Q: How does a binder grip a surface that mixes acidic side chains, aromatic rings and exposed backbone? Polar groups need partners when they lose their water, while the rings favor nonpolar cover.

The target is a lysozyme inhibitor LprI N-terminal domain-containing protein from Legionellaceae: MLKKLLISVSLLLCSLSAYSMPEEEKAYLANQCHELSQKIDELSTNQTNSCSSLMQESARLVEHGGQFILKEYWFNARTNLHRSYRLLGDANQMNCKTASAILAARKGIDEILEQLYGLE

The starting binder is a nanobody: DVQLVESGGGLVQAGGSLRLSCAASGFTVSRYTMYWGRQAPGKGREWVSFILSRGNYTAYASSVKGRFTISRDNAKNTLYLQMNNLKPEDTALYYCAKGYLRRGERVYSWGQGTQVTVSS

Predicted complex (target, then binder):
């Protein structure tokens, strides 16, 4: 019974939710994360210590989010991207330089999250 | 309720063309990454093409690149696959899907598929 149920559940899961994300899609999204990480890290070099620390952590988080996308560790990908997004929000509210670049980076993270979740 | 209904399949001679449609209801296609996949007799399922929710990136399996084009009509909430220069190895059940994350899992909602048969 358990072995028969396990086989049936596996086949059903394969039909309903089993397919991994296409490799090209994962590679694209991970590259977007990497490019954002580099942009945020560049922004961090011309800041006060508190702004620099926030941005360096945000850059590290979005980079890790991309690595988790490649491994299909979806919970970790989501958690890292959401936290990176929030830290950049904090940087913006602290008037870290430059507001337009920070908001563009936040939008880039939000776009990656939208590709993962949809806009519902 | 989410529903995906494929149409446009049929019997076609090698070298011919078909346009598949995927009418979506219960969600907005432009809010999700949308996919075409196929399954040939005696083979596993494979991804054929995808279009990101923002429409800014499309990708194709190497076996169809240059011959197939994914597109969508947001006003009609419909996804398309234009298939040109069809080959017998393109014979398969073609289906569309939306993909998203739900509670840390990758989930796909599938259509029932439309049969494409390419005769030599």
């Amino acid at each position: 019974m358990l072995k028969k149920l396990l086989i049936s559940v596996s086949l059903l899961l394969c039909s309903l939710s089993a397919y991994s994300m296409p490799e090209e899609e994962k590679a694209y999204l991970a590259n977007q994360c990497h490019e954002l990480s580099q942009k945020i890290d560049e922004l961090s070099t011309n800041q006060t210590n508190s702004c620099s620390s926030l941005m360096q952590e945000s850059a590290r988080l979005v980079e890790h989010g991309g690595q988790f996308i490649l491994k299909e560790y979806w919970f970790n990908a989501r958690t890292n991207l959401h936290r990176s997004y929030r830290l950049l929000g904090d940087a913006n509210q602290m008037n870290c330089k430059t507001a337009s670049a920070i908001l563009a980076a936040r939008k880039g993270i939000d776009e990656i999250l939208e590709q993962l979740y949809g806009l519902e | 309720d989410v529903q995906l209904v494929e149409s446009g399949g049929g019997l076609v001679q090698a070298g011919g063309s078909l346009r598949l449609s995927c009418a979506a209801s219960g969600f907005t296609v432009s809010r999700y990454t949308m996919y075409w996949g196929r399954q040939a007799p005696g083979k596993g399922r494979e991804w054929v093409s995808f279009i990101l929710s923002r429409g800014n990136y499309t990708a194709y399996a190497s076996s169809v690149k240059g011959r197939f084009t994914i597109s969508r009509d947001n006003a009609k909430n419909t996804l398309y696959l234009q298939m040109n220069n069809l080959k017998p190895e393109d014979t398969a059940l073609y289906y569309c899907a939306k993909g998203y994350l739900r509670r840390g899992e990758r989930v796909y909602s599938w259509g029932q598929g439309t049969q494409v048969t390419v005769s030599s």

A: It has to match that chemistry patch by patch. All structures here, and all verdicts on binding, are computed rather than measured. Numbering runs sequentially along each chain, without an antibody scheme. Every substitution is made in the best binder so far, called the template.

Q: What comes of histidine in place of Arg31 and threonine in place of Ser53?

A: The modelled interaction gets stronger, and this becomes the template. In CDR1, His31 keeps the backbone pairing and packing with target Leu119, though arginine's additional hydrogen bond goes. In CDR2, Thr53 rests against target Gln115, where serine made hydrogen bonds. These contacts don't readily explain the gain.

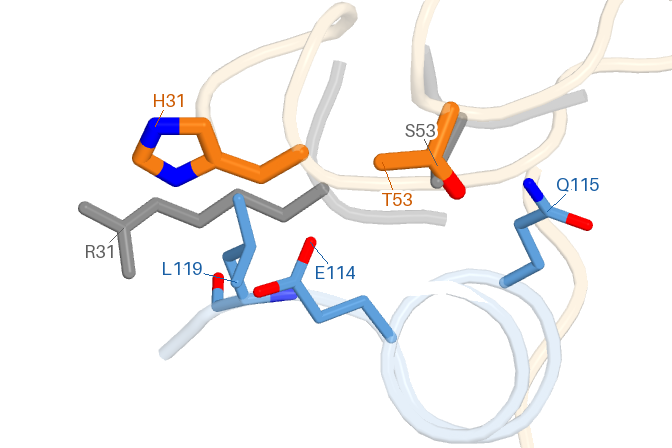
Histidine in place of Arg31 and threonine in place of Ser53, with old side chains gray, new ones orange, and target Glu114, Gln115 and Leu119 blue. Dashes in these pictures mark polar contacts in a single prediction; the discussion ignores those that don't recur across predictions.

Q: And aspartate in place of Gly104 with leucine in place of Val107, both in CDR3?

A: The pair is predicted to improve binding and is carried forward. Glycine only grazed target Trp74 and Phe75. Aspartate lies against both, forms a salt bridge with target Arg78 and hydrogen-bonds to target Tyr117. Leu107 brushes the target's strand, where binder Trp110 gains a hydrogen bond to Ser17. Charge pairing plausibly contributes, but neither substitution is tested alone.

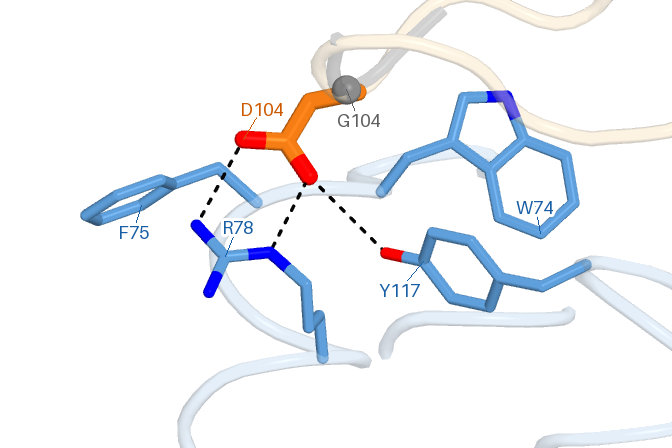
Aspartate in place of Gly104, beside target Trp74, Phe75, Arg78 and Tyr117.

Q: What about leucine in place of Arg54 and phenylalanine in place of Tyr108?

A: That ranks lower, so the template stays. Leucine still touches target Glu111 but cannot reproduce arginine's salt bridge to Glu114. Phenylalanine lacks the hydroxyl for bonding to the backbone of target Ser20, and the backbone pairing with Ser17 also disappears. Either position could account for the drop.

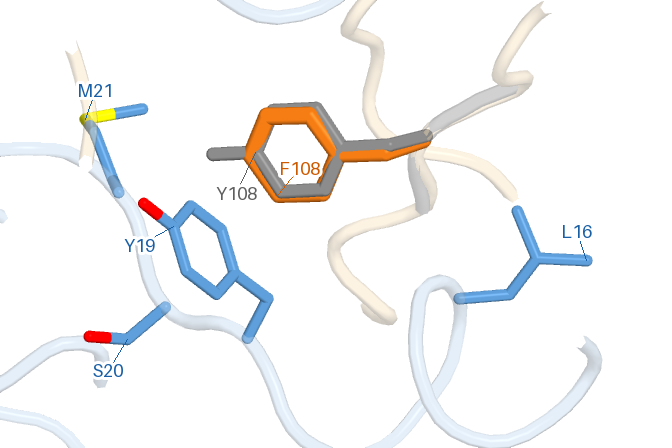
Phenylalanine in place of Tyr108, near target Leu16, Tyr19, Ser20 and Met21.

Q: Suppose phenylalanine in place of Tyr108 comes with valine in place of Tyr35?

A: This is expected to hurt badly and is dropped. No reliable pose emerges. In the template, Tyr35 in CDR1 lies against target Pro22 and hydrogen-bonds to Glu25. A short, nonpolar valine probably cannot fill that role.

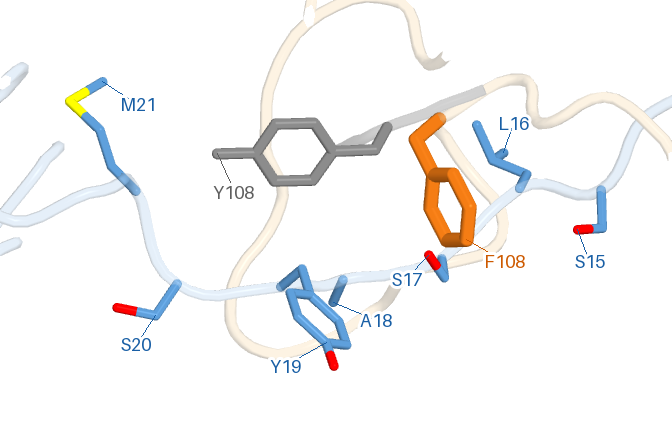
Phenylalanine in place of Tyr108, overlaid on the template's pose along target Ser15 to Met21.

Q: How do glutamine in place of Thr33 and glutamine in place of Arg54 fare?

A: The modelled interaction gets much weaker, and the template stands. Gln33 retains the hydrogen bond to the backbone of target Gln115, but neutral Gln54 loses the bridge to Glu114. Binder Leu101 and Asp104 also lose polar contacts, suggesting a disturbance that reaches CDR3.

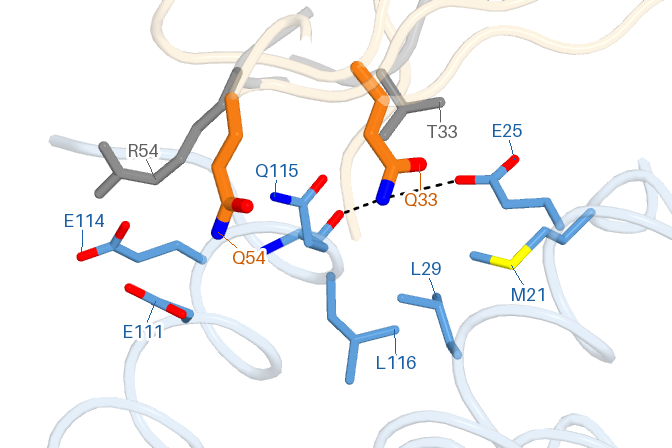
Glutamine in place of both Thr33 and Arg54, with target Glu25, Glu111, Glu114 and Gln115.

Q: What follows from leucine in place of His31 and methionine in place of Leu101?

A: They are predicted to be harmless, with no gain to carry forward. Leu31 preserves the contacts with target Leu119, as suits a position that bonds through its backbone. Methionine covers target Trp74, Leu116 and Tyr117 as leucine does, though without the backbone bond to Leu116. That patch appears to accept either nonpolar chain.

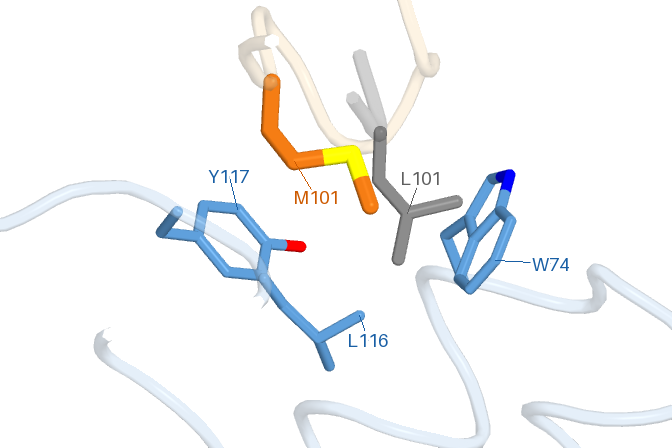
Methionine in place of Leu101, among target Trp74, Leu116 and Tyr117.

Q: And arginine in place of Phe50 with phenylalanine in place of Asn56?

A: This CDR2 variant ranks far lower and is set aside. Its placement is too uncertain to read contacts from. Phe50 normally covers target Pro22, Glu24 and Glu25, while Asn56 skims target Tyr28 and Gln115. Nearby acids might seem to invite arginine, but losing the flat ring, or adding bulk at 56, may spoil the fit.

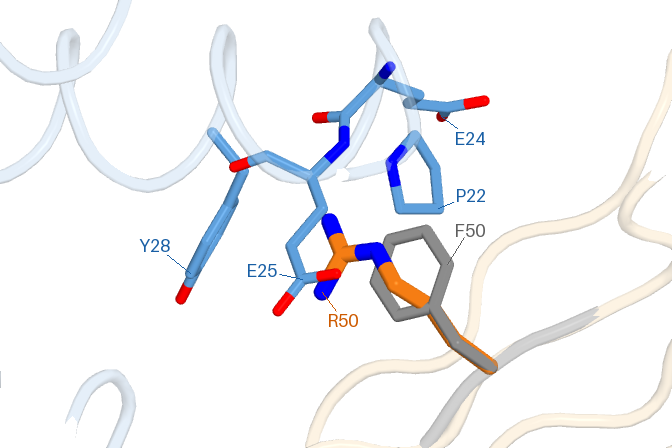
Arginine in place of Phe50, overlaid on the template's pose by target Pro22, Glu24, Glu25 and Tyr28.

Q: What does a round with isoleucine in place of Thr53 and glycine in place of Tyr100 give?

A: It is predicted to impair binding, so neither is kept. Ile53 makes closer contact with target Glu114 and Gln115 than threonine does. Tyr100 touched the target only lightly, yet in this variant binder Arg106 leaves target Trp74. Glycine may loosen CDR3 enough to outweigh the added packing.

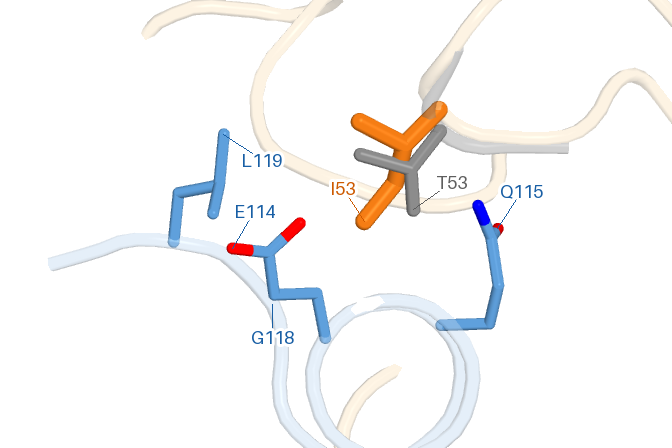
Isoleucine in place of Thr53, near target Glu114, Gln115, Gly118 and Leu119.

Q: How about phenylalanine in place of both Leu52 and Tyr108?

A: The modelled interaction weakens, leaving the template unchanged. Phe52 adds target Leu29 and Gln115 to leucine's contacts with Glu25 and Tyr28. Phe108 stays against target Tyr19 but loses the bonds to Ser17 and Ser20. All three variants carrying Phe108 rank lower, which hints that the hydroxyl matters, although each has another substitution.

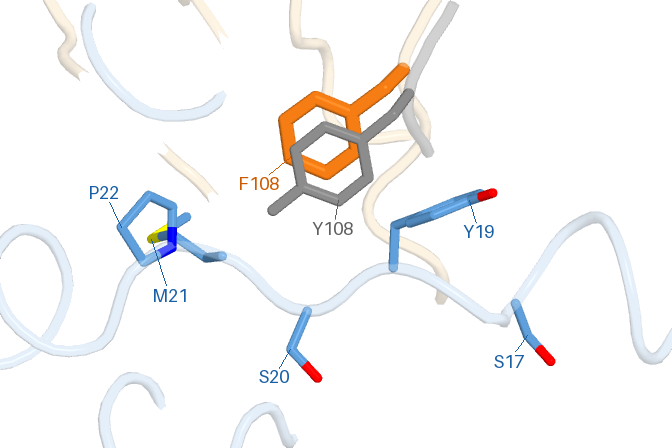
Phenylalanine in place of Tyr108, beside target Ser17, Tyr19 and Ser20.

Q: What happens with tryptophan in place of Phe50, tyrosine in place of Arg54 and valine in place of Asp104?

A: Together they are predicted to be very harmful and are discarded. The binder shifts on the target. Trp50 loses target Glu24, Tyr54 gives up Glu111 and Glu114, and Val104 finds no lasting partner. Removing two salt bridges while enlarging an interface ring leaves several possible causes.

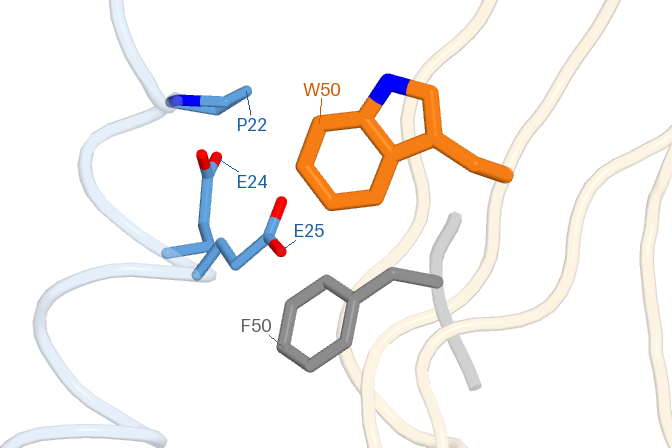
Tryptophan in place of Phe50, with target Pro22, Glu24 and Glu25.

Q: And tyrosine in place of Arg54 alongside methionine in place of Tyr108?

A: That ranks far below the template, which stays. Without a dependable pose, the reason can only be inferred: the pair removes both the positive charge facing target Glu114 and the hydroxyl-bearing ring that meets target Tyr19 and Ser20.

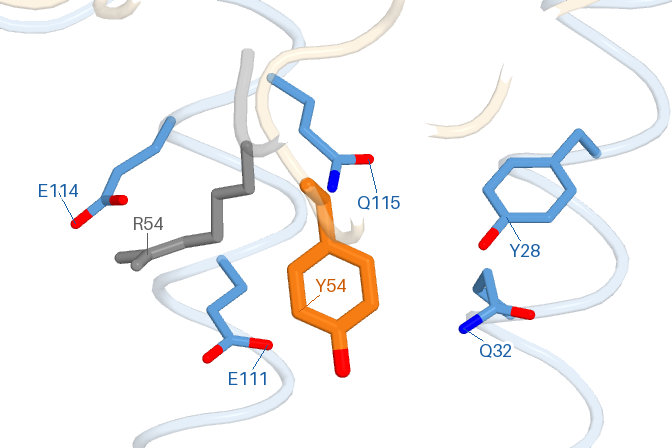
Tyrosine in place of Arg54, overlaid on the template's pose near target Glu111, Glu114 and Gln115.

Q: What of glycine in place of Asp104 and isoleucine in place of Arg106?

A: Predicted binding falls sharply, and neither is retained. Glycine gives up aspartate's links to target Arg78 and Tyr117. Isoleucine still touches target Met21 and Trp74 but cannot bridge to Glu25 or donate a side-chain hydrogen bond to Leu116. Binder His31 and Leu101 lose their backbone pairings too, so the cost seems widely spread.

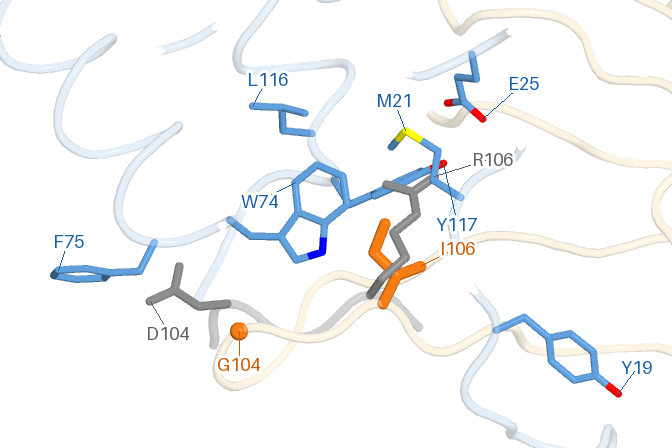
Isoleucine in place of Arg106 and glycine in place of Asp104, with target Met21, Glu25, Trp74 and Tyr117.

Q: Take threonine in place of Tyr35, tyrosine in place of Phe50 and asparagine in place of Thr53. What then?

A: The combination is expected to hurt greatly, so the template holds. No trustworthy arrangement is found. Thr53 makes only glancing contact in the template, whereas Tyr35 and Phe50 both cover target Pro22 and Glu25. Shrinking one and adding a hydroxyl to the other may disrupt that shared surface.

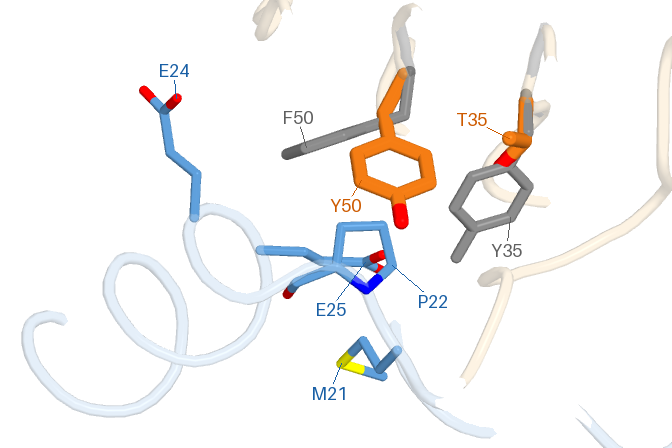
Tyrosine in place of Phe50 and threonine in place of Tyr35, overlaid on the template's pose by target Pro22, Glu24 and Glu25.

Q: How do isoleucine in place of Thr33 and serine in place of Ala59 compare?

A: They rank lower and are left behind. Isoleucine presses against target Glu25 and Gln115 but forfeits threonine's hydrogen bond to the Gln115 backbone. Ser59 has less contact with target Glu24 than alanine, and binder Leu52 comes off Glu25. Covering polar groups with hydrocarbon may be part of the penalty.

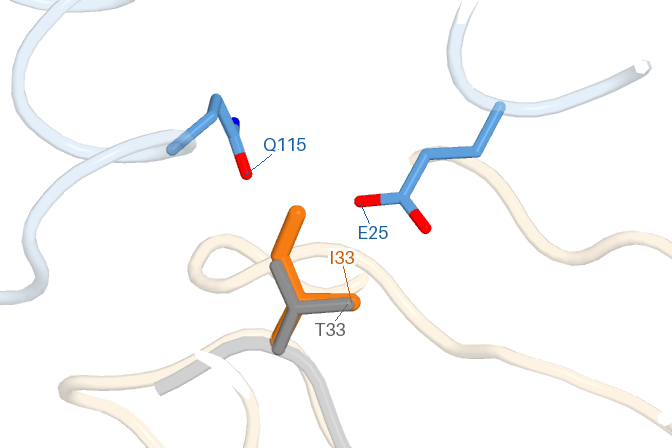
Isoleucine in place of Thr33, beside target Glu25 and Gln115.

Q: And leucine in place of Tyr32 with glycine in place of Tyr108?

A: The modelled interaction gets far weaker, and the template remains. The variant cannot be placed with any certainty. It lacks the rings that rested on target Gly118 and Tyr19, and glycine's flexibility may also undermine the backbone pairing with target Ser17.

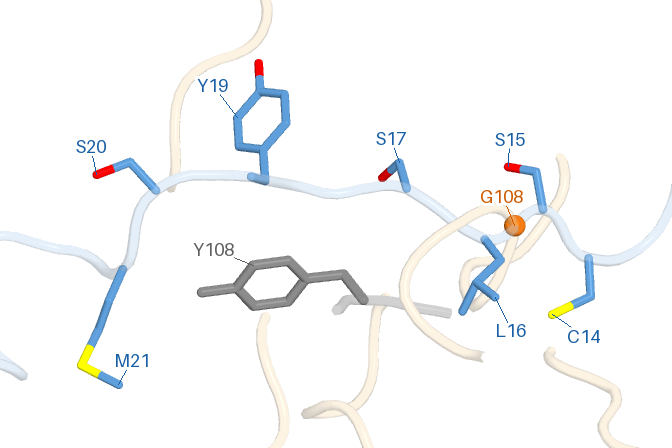
Glycine in place of Tyr108, overlaid on the template's pose near target Ser17, Tyr19 and Ser20.

Q: What about histidine in place of both Leu52 and Thr53, plus glycine in place of Leu101?

A: This is predicted to impair binding severely and is not adopted. The new contacts are unresolved. Glycine removes the side chain covering target Trp74, Leu116 and Tyr117, while two polar rings may crowd CDR2 near target Tyr28 and Gln115. Their effects cannot be separated.

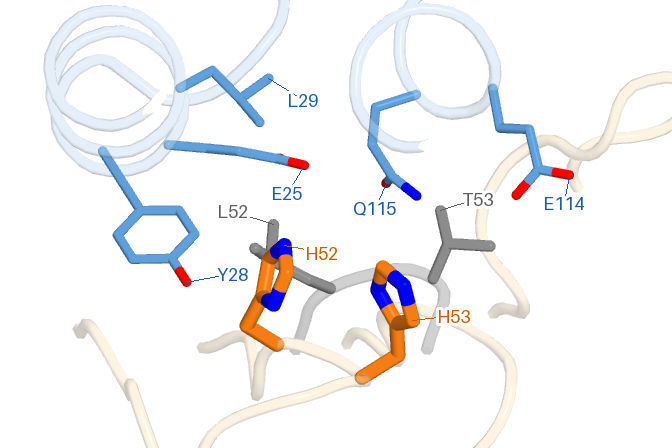
Histidine in place of both Leu52 and Thr53, with target Glu25, Tyr28, Glu114 and Gln115.

Q: What results from alanine in place of Thr33, phenylalanine in place of Tyr57 and tyrosine in place of Arg106?

A: The ranking is about level, so the template is kept. Ala33 loses the hydrogen bond to target Gln115, and Phe57 loses one to target Glu24 while staying on Tyr28. Tyr106 gives up the bridge to target Glu25 but lies against Met21, Trp74 and Leu116. That bridge thus seems dispensable here, perhaps because aromatic packing compensates.

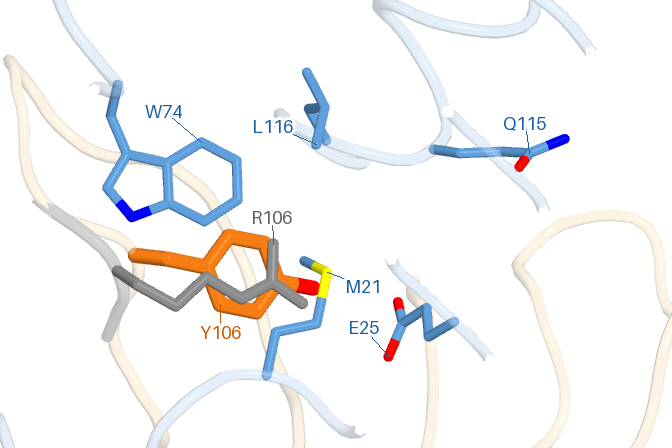
Tyrosine in place of Arg106, among target Met21, Glu25, Trp74 and Leu116.

Q: And asparagine in place of both Thr33 and Gly55, with tryptophan in place of Tyr100?

A: These are expected to help, and all three enter the template. Asn33 keeps the bond to the backbone of target Gln115 and adds one to Glu25. Asn55 hydrogen-bonds to target Tyr28 and Gln115, where glycine had no stable contact. Trp100 settles on target Leu16, which tyrosine only brushed. Binder His31 gains target Glu120, while Asp104 loses target Trp74 and Tyr117. Small amides seem to suit this polar patch, but the credit belongs to the set.

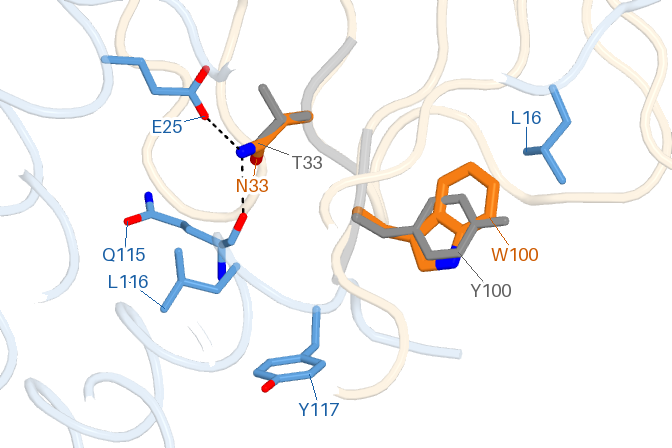
Tryptophan in place of Tyr100 and asparagine in place of Thr33, with target Leu16, Glu25 and Gln115.

Q: Which design comes out best overall?

A: That latest template, which ranks far above the start and has a confidently predicted interface. It carries His31, Asn33, Thr53, Asn55, Trp100, Asp104 and Leu107.

Its sequence is: DVQLVESGGGLVQAGGSLRLSCAASGFTVSHYNMYWGRQAPGKGREWVSFILTRNNYTAYASSVKGRFTISRDNAKNTLYLQMNNLKPEDTALYYCAKGWLRRDERLYSWGQGTQVTVSS

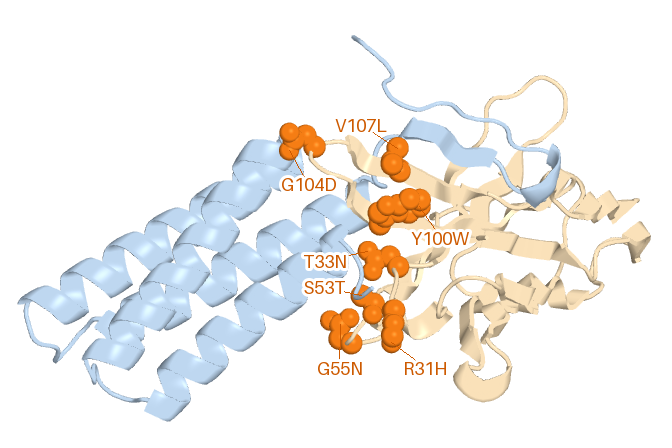
The whole final complex, with the target pale blue, the binder pale orange and side chains that differ from the start as orange spheres.

Q: So what does this target want from a binder?

A: The predictions favor aromatic cover from binder Tyr35 and Phe50 over target Pro22 and Glu25, and tyrosine at 108 along the target's strand. They favor arginine at 54 facing target Glu111 and Glu114, and leucine or methionine at 101 against target Trp74, Leu116 and Tyr117. Gains accompany small amides at 33 and 55, tryptophan at 100 and aspartate at 104, although that aspartate's salt bridge is absent from the final model. Position 31 seems tolerant, and 106 can take arginine or, in one combination, tyrosine.

Since substitutions come in groups, each preference is an inference. Still, the predictions argue against shrinking the interface tyrosines, replacing Phe50 or Tyr108, neutralizing position 54, or putting glycine into CDR3. They favor keeping that cover intact while giving nearby polar groups on the target a hydrogen-bonding partner.